How does a binder grip a surface where charged and greasy side chains lie side by side? The site here, mostly helical, mixes glutamates and basic residues with methionines and isoleucines. Covering the nonpolar groups is generally favorable, but burying a charge without a partner is costly.

The target is a PapB/FocB family fimbrial expression transcriptional regulator from Edwardsiella: MNENRLSDRKHIDRFLYPGKVPIEHFEMLVELSGIRSKRVIMALERYLVGGEKRKTLCETNAVSLSYFSVKLKQLHNCSVLVMKLCPYYDFSLAKNKNDK

The binder is a nanobody, starting from this sequence: QVQLQESGGGLVQAGGSLRLSCAASGSTSDIYRMGWYRQAPGKEREQVAGINGDDFANYADSVKGRFTISRDNDTVYLQMNSLKPEDTAVYYCAARKTPYYSYLRGYDYWGQGTQVTVSS

Computed backbone of the complex, before any changes:
Amino acid sequence: MNENRLSDRKHIDRFLYPGKVPIEHFEMLVELSGIRSKRVIMALERYLVGGEKRKTLCETNAVSLSYFSVKLKQLHNCSVLVMKLCPYYDFSLAKNKNDK
Amino acid sequence: QVQLQESGGGLVQAGGSLRLSCAASGSTSDIYRMGWYRQAPGKEREQVAGINGDDFANYADSVKGRFTISRDNDTVYLQMNSLKPEDTAVYYCAARKTPYYSYLRGYDYWGQGTQVTVSS
Repeated sequence: MNENRLSDRKHIDRFLYPGKVPIEHFEMLVELSGIRSKRVIMALERYLVGGEKRKTLCETNAVSLSYFSVKLKQLHNCSVLVMKLCPYYDFSLAKNKNDK
Repeated sequence: QVQLQESGGGLVQAGGSLRLSCAASGSTSDIYRMGWYRQAPGKEREQVAGINGDDFANYADSVKGRFTISRDNDTVYLQMNSLKPEDTAVYYCAARKTPYYSYLRGYDYWGQGTQVTVSS
């Protein structure tokens, strides 16, 4: 039996692997997170979208490893929260809006 | 105020190449990111490629390895190689001044678009 419950969230949360996050996915997470600093956004993009090594991108973007890690966790927490919200949305209603 | 002007569209046979240009004018000194979007008839507009101020570029999966975005001052280029009929669309240049993207608001500035048609 396929489960669409919260128990499957671990597998979905793993989609924030370095270099494997599509740019539109990254941009939506940044918008939700409220992160606005240019330097940290550039570093996070290079990491999640580009797959660059954490140490190297922090040196080239003038962002401390600790600050980067705090902001990366902030994006991860947003992703987790989005997954926790999914059961509250009725995708059949979303389809009906598009039928118009 | 920023104005964007695309050029370089046209008709090309499958497997061919085109190079699009987008010239930005006006108050351009604080543009953070420029990008290319496309819209085929009956489809939603989709992001193709983007480039930020340190020349870090990103691509949609459907064009990776075939398209290259580049920037020279206030002009952004999209080199499109190995074109397929599925690449047929109106291509739009877009620019924003913020380092973040507002998905609900979109980019701040848009060009008028240039038609790319790939015949089989």

All structures and binding outcomes here are computational estimates, and none has been measured. Numbering runs sequentially along each chain, without an antibody scheme. Each step makes replacements in the parent, the best design so far.

## Step 1: Positions 33, 56 and 99

The binder takes R to V at position 33, F to I at 56 and P to W at 99. Predicted affinity decreases. In the parent, R33 in CDR1 forms salt bridges with target E27 and E45, F56 in CDR2 lies against target E45 and R46, and P99 in CDR3 meets target K38 and I41. The variant has no reliable pose. Losing the salt bridges is a plausible cause, but the replacements cannot be separated.

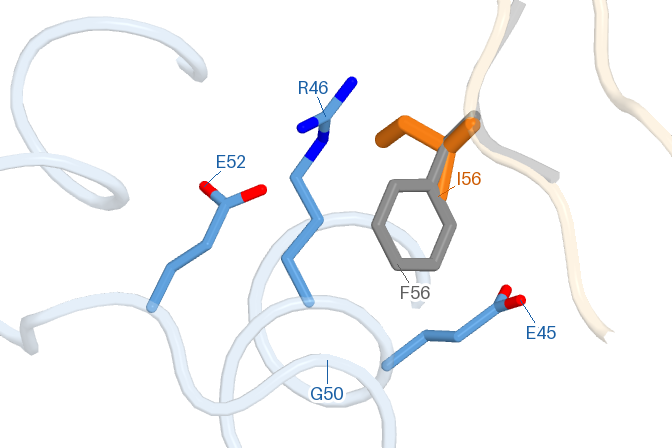
F to I at 56, overlaid on the parent's pose near target E45 and R46, with the old side chain gray, the new one orange and target residues blue. Each close-up shows one of several predicted models, with close polar atoms joined by dashes; the text counts only contacts that most of the models share.

## Step 2: Positions 33, 56 and 58

With R to H at position 33, F to Q at 56 and N to F at 58, the design is predicted to bind far worse. Its placement is uncertain. Histidine is shorter than arginine and mostly neutral, glutamine lacks the aromatic face, and phenylalanine cannot supply the hydrogen bond from binder N58 to target E45. Any of these may matter.

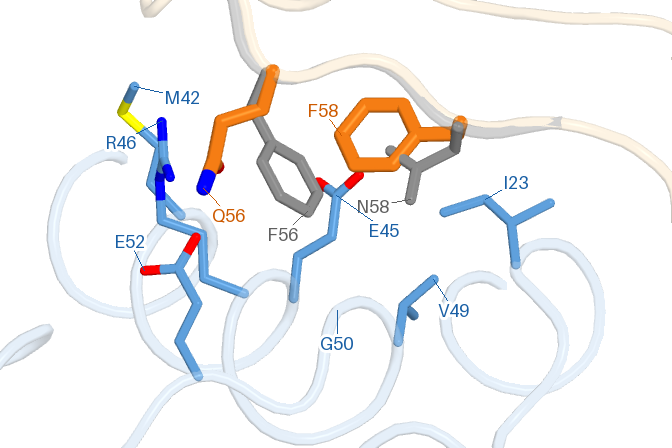
F to Q at 56 and N to F at 58, overlaid on the parent's pose near target I23, E45 and R46.

## Step 3: Positions 102 and 106

In CDR3, S to T at position 102 and G to H at 106 leave predicted affinity about the same. H106 reaches target E24 and hydrogen-bonds to it, while T102 gives up serine's hydrogen bond to target E31. Elsewhere, binder Y101 gains a hydrogen bond to target E27, but binder Y103 loses hold of target M28 and E31. Gains and losses appear to cancel, and the parent stays.

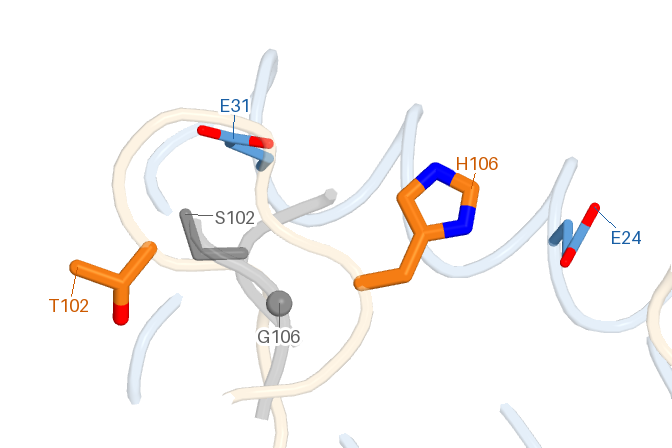
S to T at 102 and G to H at 106, with target E24 and E31.

## Step 4: Positions 52, 96 and 100

This step combines N to D at position 52, R to P at 96 and Y to D at 100. Predicted affinity decreases sharply. The replacements remove R96's salt bridge to target E27 and the Y100 ring that rests on target R36. No trustworthy pose emerges, though making the binder more negative near so many glutamates is a reasonable suspect.

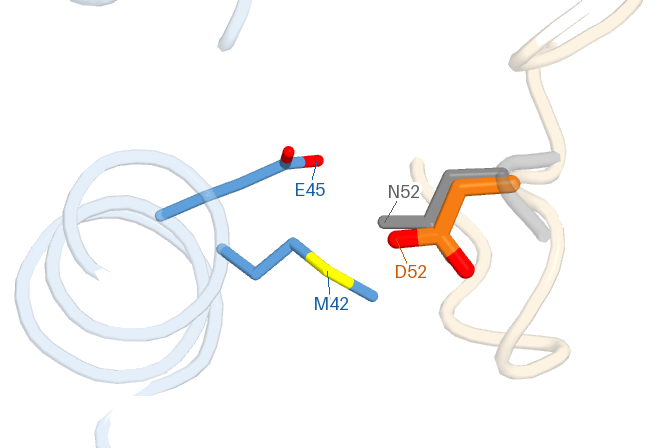
N to D at 52, overlaid on the parent's pose near target M42 and E45.

## Step 5: Position 52

N to R at position 52 leaves predicted affinity essentially unchanged. The asparagine only grazes target M42 and E45. Arginine lies against M42, hydrogen-bonds to its backbone and forms a salt bridge with E45. However, it approaches the like charge of target R46, and binder N58 loses its hydrogen bond to E45. These costs may offset the gains, and the parent is kept.

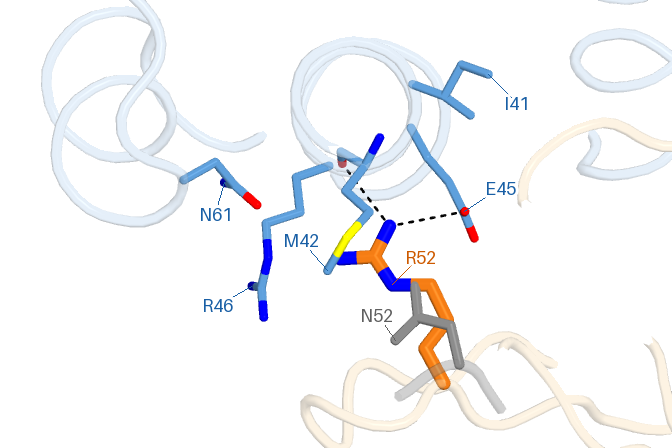
N to R at 52, with target M42, E45 and R46.

## Step 6: Positions 56 and 104

After F to E at position 56 and L to I at 104, the design is predicted to bind worse. L104 hardly meets target E31 in the parent, whereas F56 covers target E45 and R46. A carboxylate there could be repelled by E45, but this remains conjecture without a dependable pose.

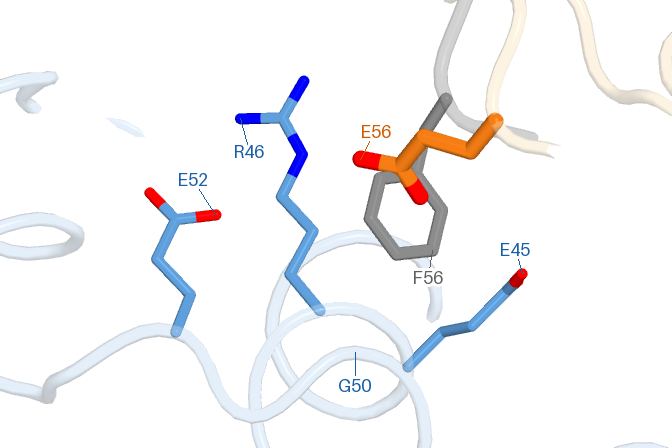
F to E at 56, with target E45 and R46.

## Step 7: Positions 52 and 101

The replacements are N to Y at position 52 and Y to K at 101, and predicted affinity decreases. The first adds bulk near target M42 and E45, and the second removes a ring lying against target E27. Lysine might seem a natural partner for that glutamate, yet the variant cannot be placed with confidence.

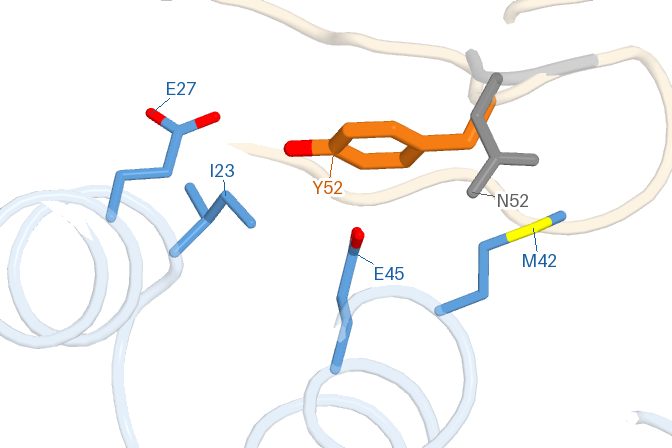
N to Y at 52, overlaid on the parent's pose near target M42 and E45.

## Step 8: Position 52

N to K at position 52, on its own, is predicted to bind worse. No firm pose replaces asparagine's light contact with target M42 and E45. Since arginine is tolerated here, positive charge alone seems insufficient. Its flat guanidinium group may offer hydrogen bonds that lysine cannot match.

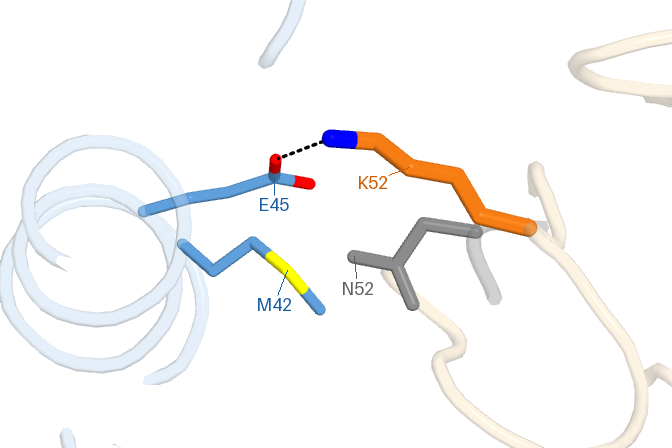
N to K at 52, with target M42 and E45.

## Step 9: Position 32

Predicted affinity holds roughly steady with Y to H at position 32. The smaller CDR1 ring keeps contact with target M42 but loses target K38, while binder Y100 picks up target I41. The exchange looks even, and the parent remains.

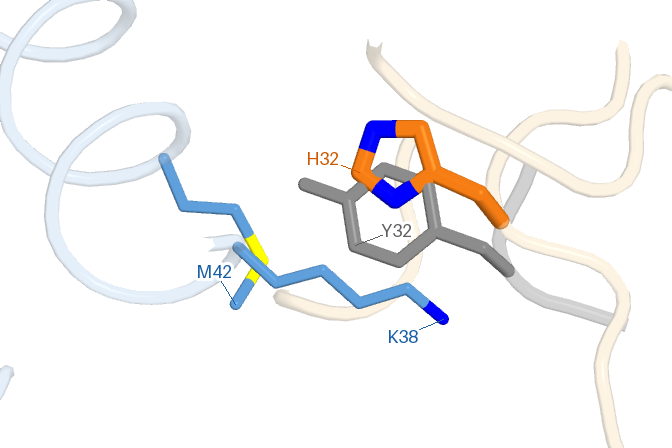
Y to H at 32, with target K38 and M42.

## Step 10: Positions 101, 102 and 106

With Y to I at position 101, S to T at 102 and G to H at 106, predicted affinity increases greatly. Where tyrosine meets only target E27, I101 fits against E27, M28 and E31. H106 touches target E24 and hydrogen-bonds to E27, while T102 only brushes E31. Binder Y37, in the framework, gains a hydrogen bond to E24, and binder Y100 reaches target I41, although the N58 bond to target E45 and Y103's contact with M28 are lost.

Step 3 differs only in keeping tyrosine at 101, so isoleucine makes the difference in this background. Its compact, branched side chain probably suits the methionine and the glutamates' nonpolar stems. This variant becomes the parent.

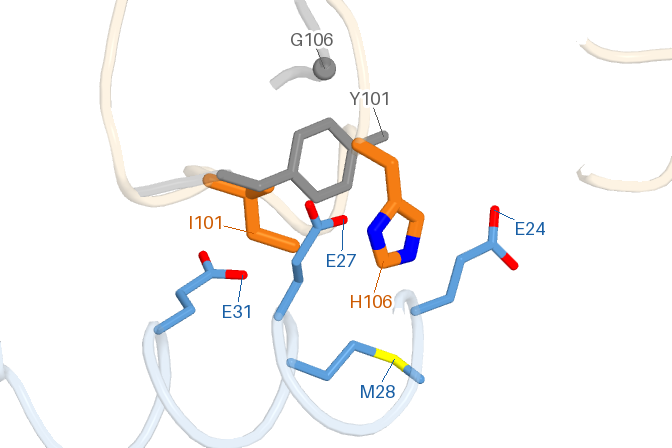
Y to I at 101 and G to H at 106, with target E24, E27, M28 and E31.

## Step 11: Position 52

N to R at position 52, now in the new parent, is predicted to bind better. Asparagine's hydrogen bond to target E45 gives way to a salt bridge, contact with target M42 and a hydrogen bond to the M42 backbone. Target R46 is still close. Unlike in step 5, binder N58 has no bond to E45 left to lose, which may explain the different outcome. R52 is carried forward.

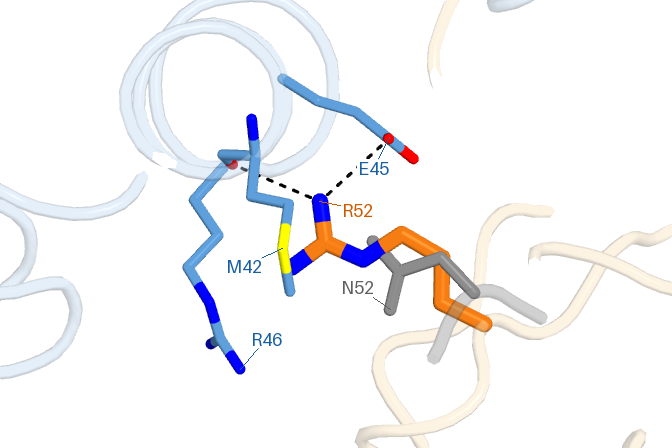
N to R at 52, with target M42, E45 and R46.

## Step 12: Positions 101 and 102

I to Y at position 101 and T to V at 102 bring a large decrease in predicted affinity. Y101 keeps isoleucine's partners and even adds a hydrogen bond to target E27, while V102 makes no lasting contact. But binder Y37 leaves target E24, and binder Y100 leaves target I41. The larger ring may shift how the binder sits, though valine could contribute.

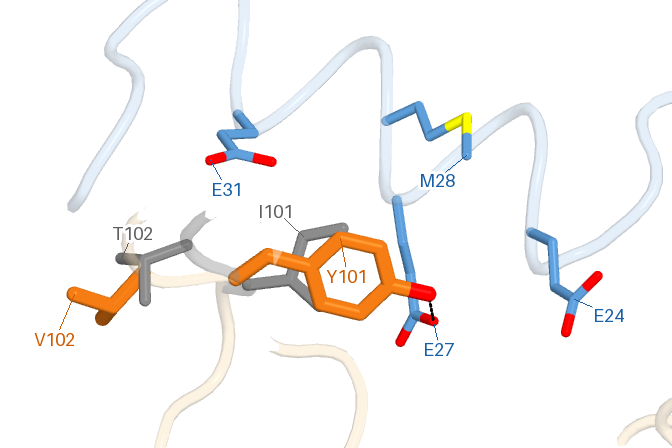
I to Y at 101 and T to V at 102, with target E24, E27, M28 and E31.

## Step 13: Positions 52, 101 and 106

Combining R to T at position 52, I to Y at 101 and H to R at 106 gives a design predicted to bind much worse. T52 no longer engages target M42 or E45. R106 merely skims target E24 and M28, without histidine's hydrogen bond to target E27. Y101 again accompanies the loss of the binder's Y37 and Y100 contacts with target E24 and I41.

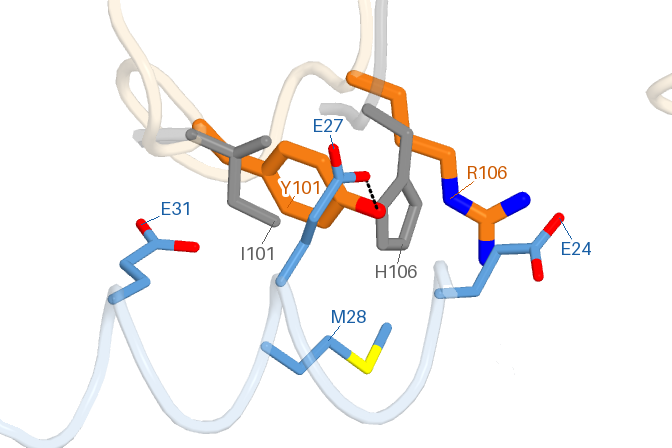
I to Y at 101 and H to R at 106, with target E24, E27, M28 and E31.

## Step 14: Positions 104 and 106

Predicted affinity decreases steeply with L to P at position 104 and H to G at 106. In this parent, L104 rests on target M28 and its backbone hydrogen-bonds to target E31. Proline has no backbone NH to donate, and glycine has no side chain to reach target E24 or E27. Both positions disengage, as does binder Y37, so the blame may be shared.

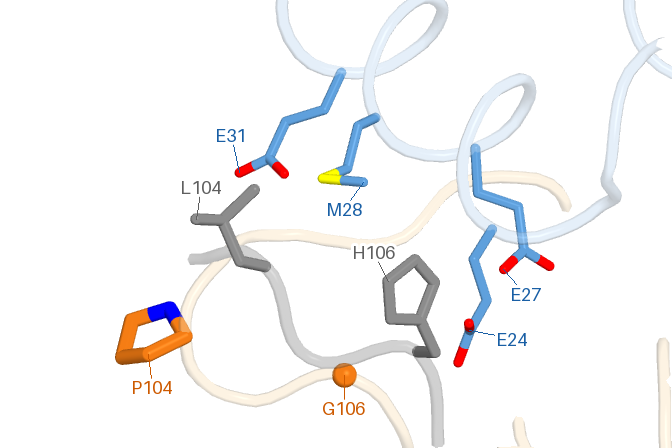
L to P at 104 and H to G at 106, with target E24, E27, M28 and E31.

## Step 15: Positions 100 and 103

With Y to S at position 100 and Y to R at 103, the binder is predicted to bind far worse. Serine is probably too small to cover target R36 and I41 as Y100 does. Y103 bonds to target E31 through its backbone, which arginine could in principle preserve. The pose is too uncertain to tell.

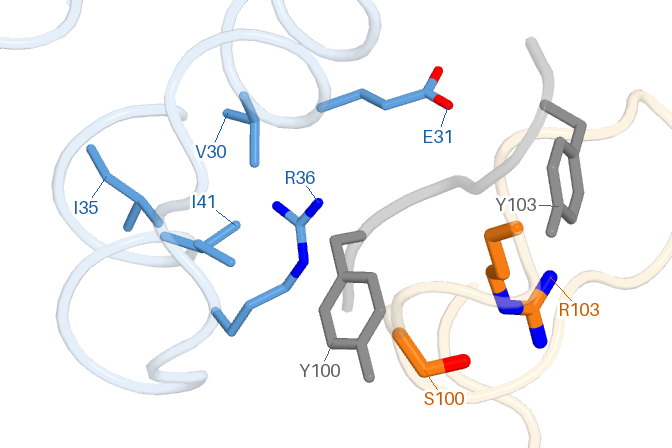
Y to S at 100 and Y to R at 103, overlaid on the parent's pose near target E31, R36 and I41.

## Step 16: Positions 53 and 104

G to S at position 53 and L to G at 104 increase predicted affinity. S53 just reaches target K38, where glycine has no steady contact. G104 gives up leucine's contact with target M28 but, unlike proline, keeps the backbone hydrogen bond to target E31. These contacts do not explain the gain, and neither replacement is tested alone. Both are kept.

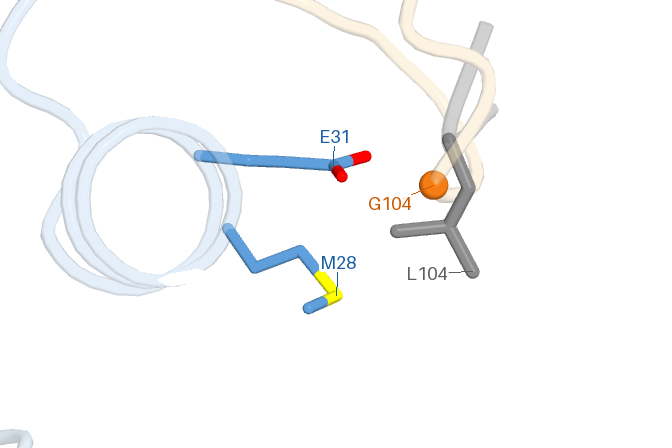
L to G at 104, with target M28 and E31.

## What the target asks for

The best design overall, predicted to bind far better than the start, carries R52, S53, I101, T102, G104 and H106: QVQLQESGGGLVQAGGSLRLSCAASGSTSDIYRMGWYRQAPGKEREQVAGIRSDDFANYADSVKGRFTISRDNDTVYLQMNSLKPEDTAVYYCAARKTPYITYGRHYDYWGQGTQVTVSS

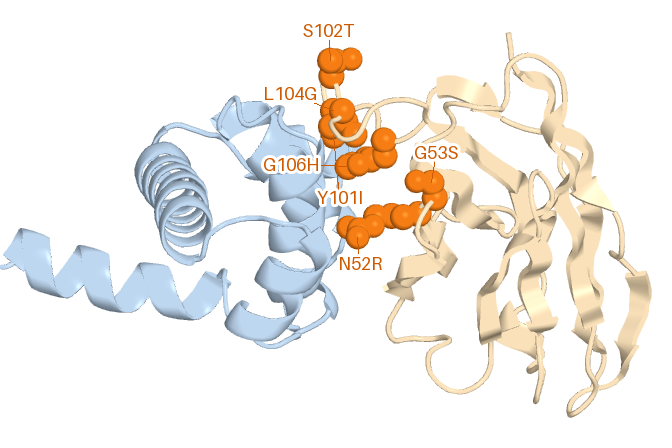
The final complex, with the target pale blue, the binder pale orange and side chains that differ from the start as orange spheres.

The predictions favor specific partners for the target's glutamates. Binder R33 bridges E27 and E45, R96 pairs with E27, and R52 pairs with E45 while lying against M42. H106 and Y37 supply polar rings beside E24, and the backbone at binder positions 103 and 104 bonds to E31. Binder D54 answers the positive charge of target R46.

For packing, the predictions favor isoleucine at binder position 101, against target E27, M28 and E31. The final design also keeps aromatic rings at 56 over target E45 and R46 and at 100 over target R36 and I41, with P99 against target K38 and I41. Position 32 accepts tyrosine or histidine, and 104 does without a side chain.

The predictions argue against lysine at binder position 52 and a return to tyrosine at 101. They also discourage proline at 104 and removal of R33, F56, R96, Y100 or H106, although those warnings rest on combined replacements.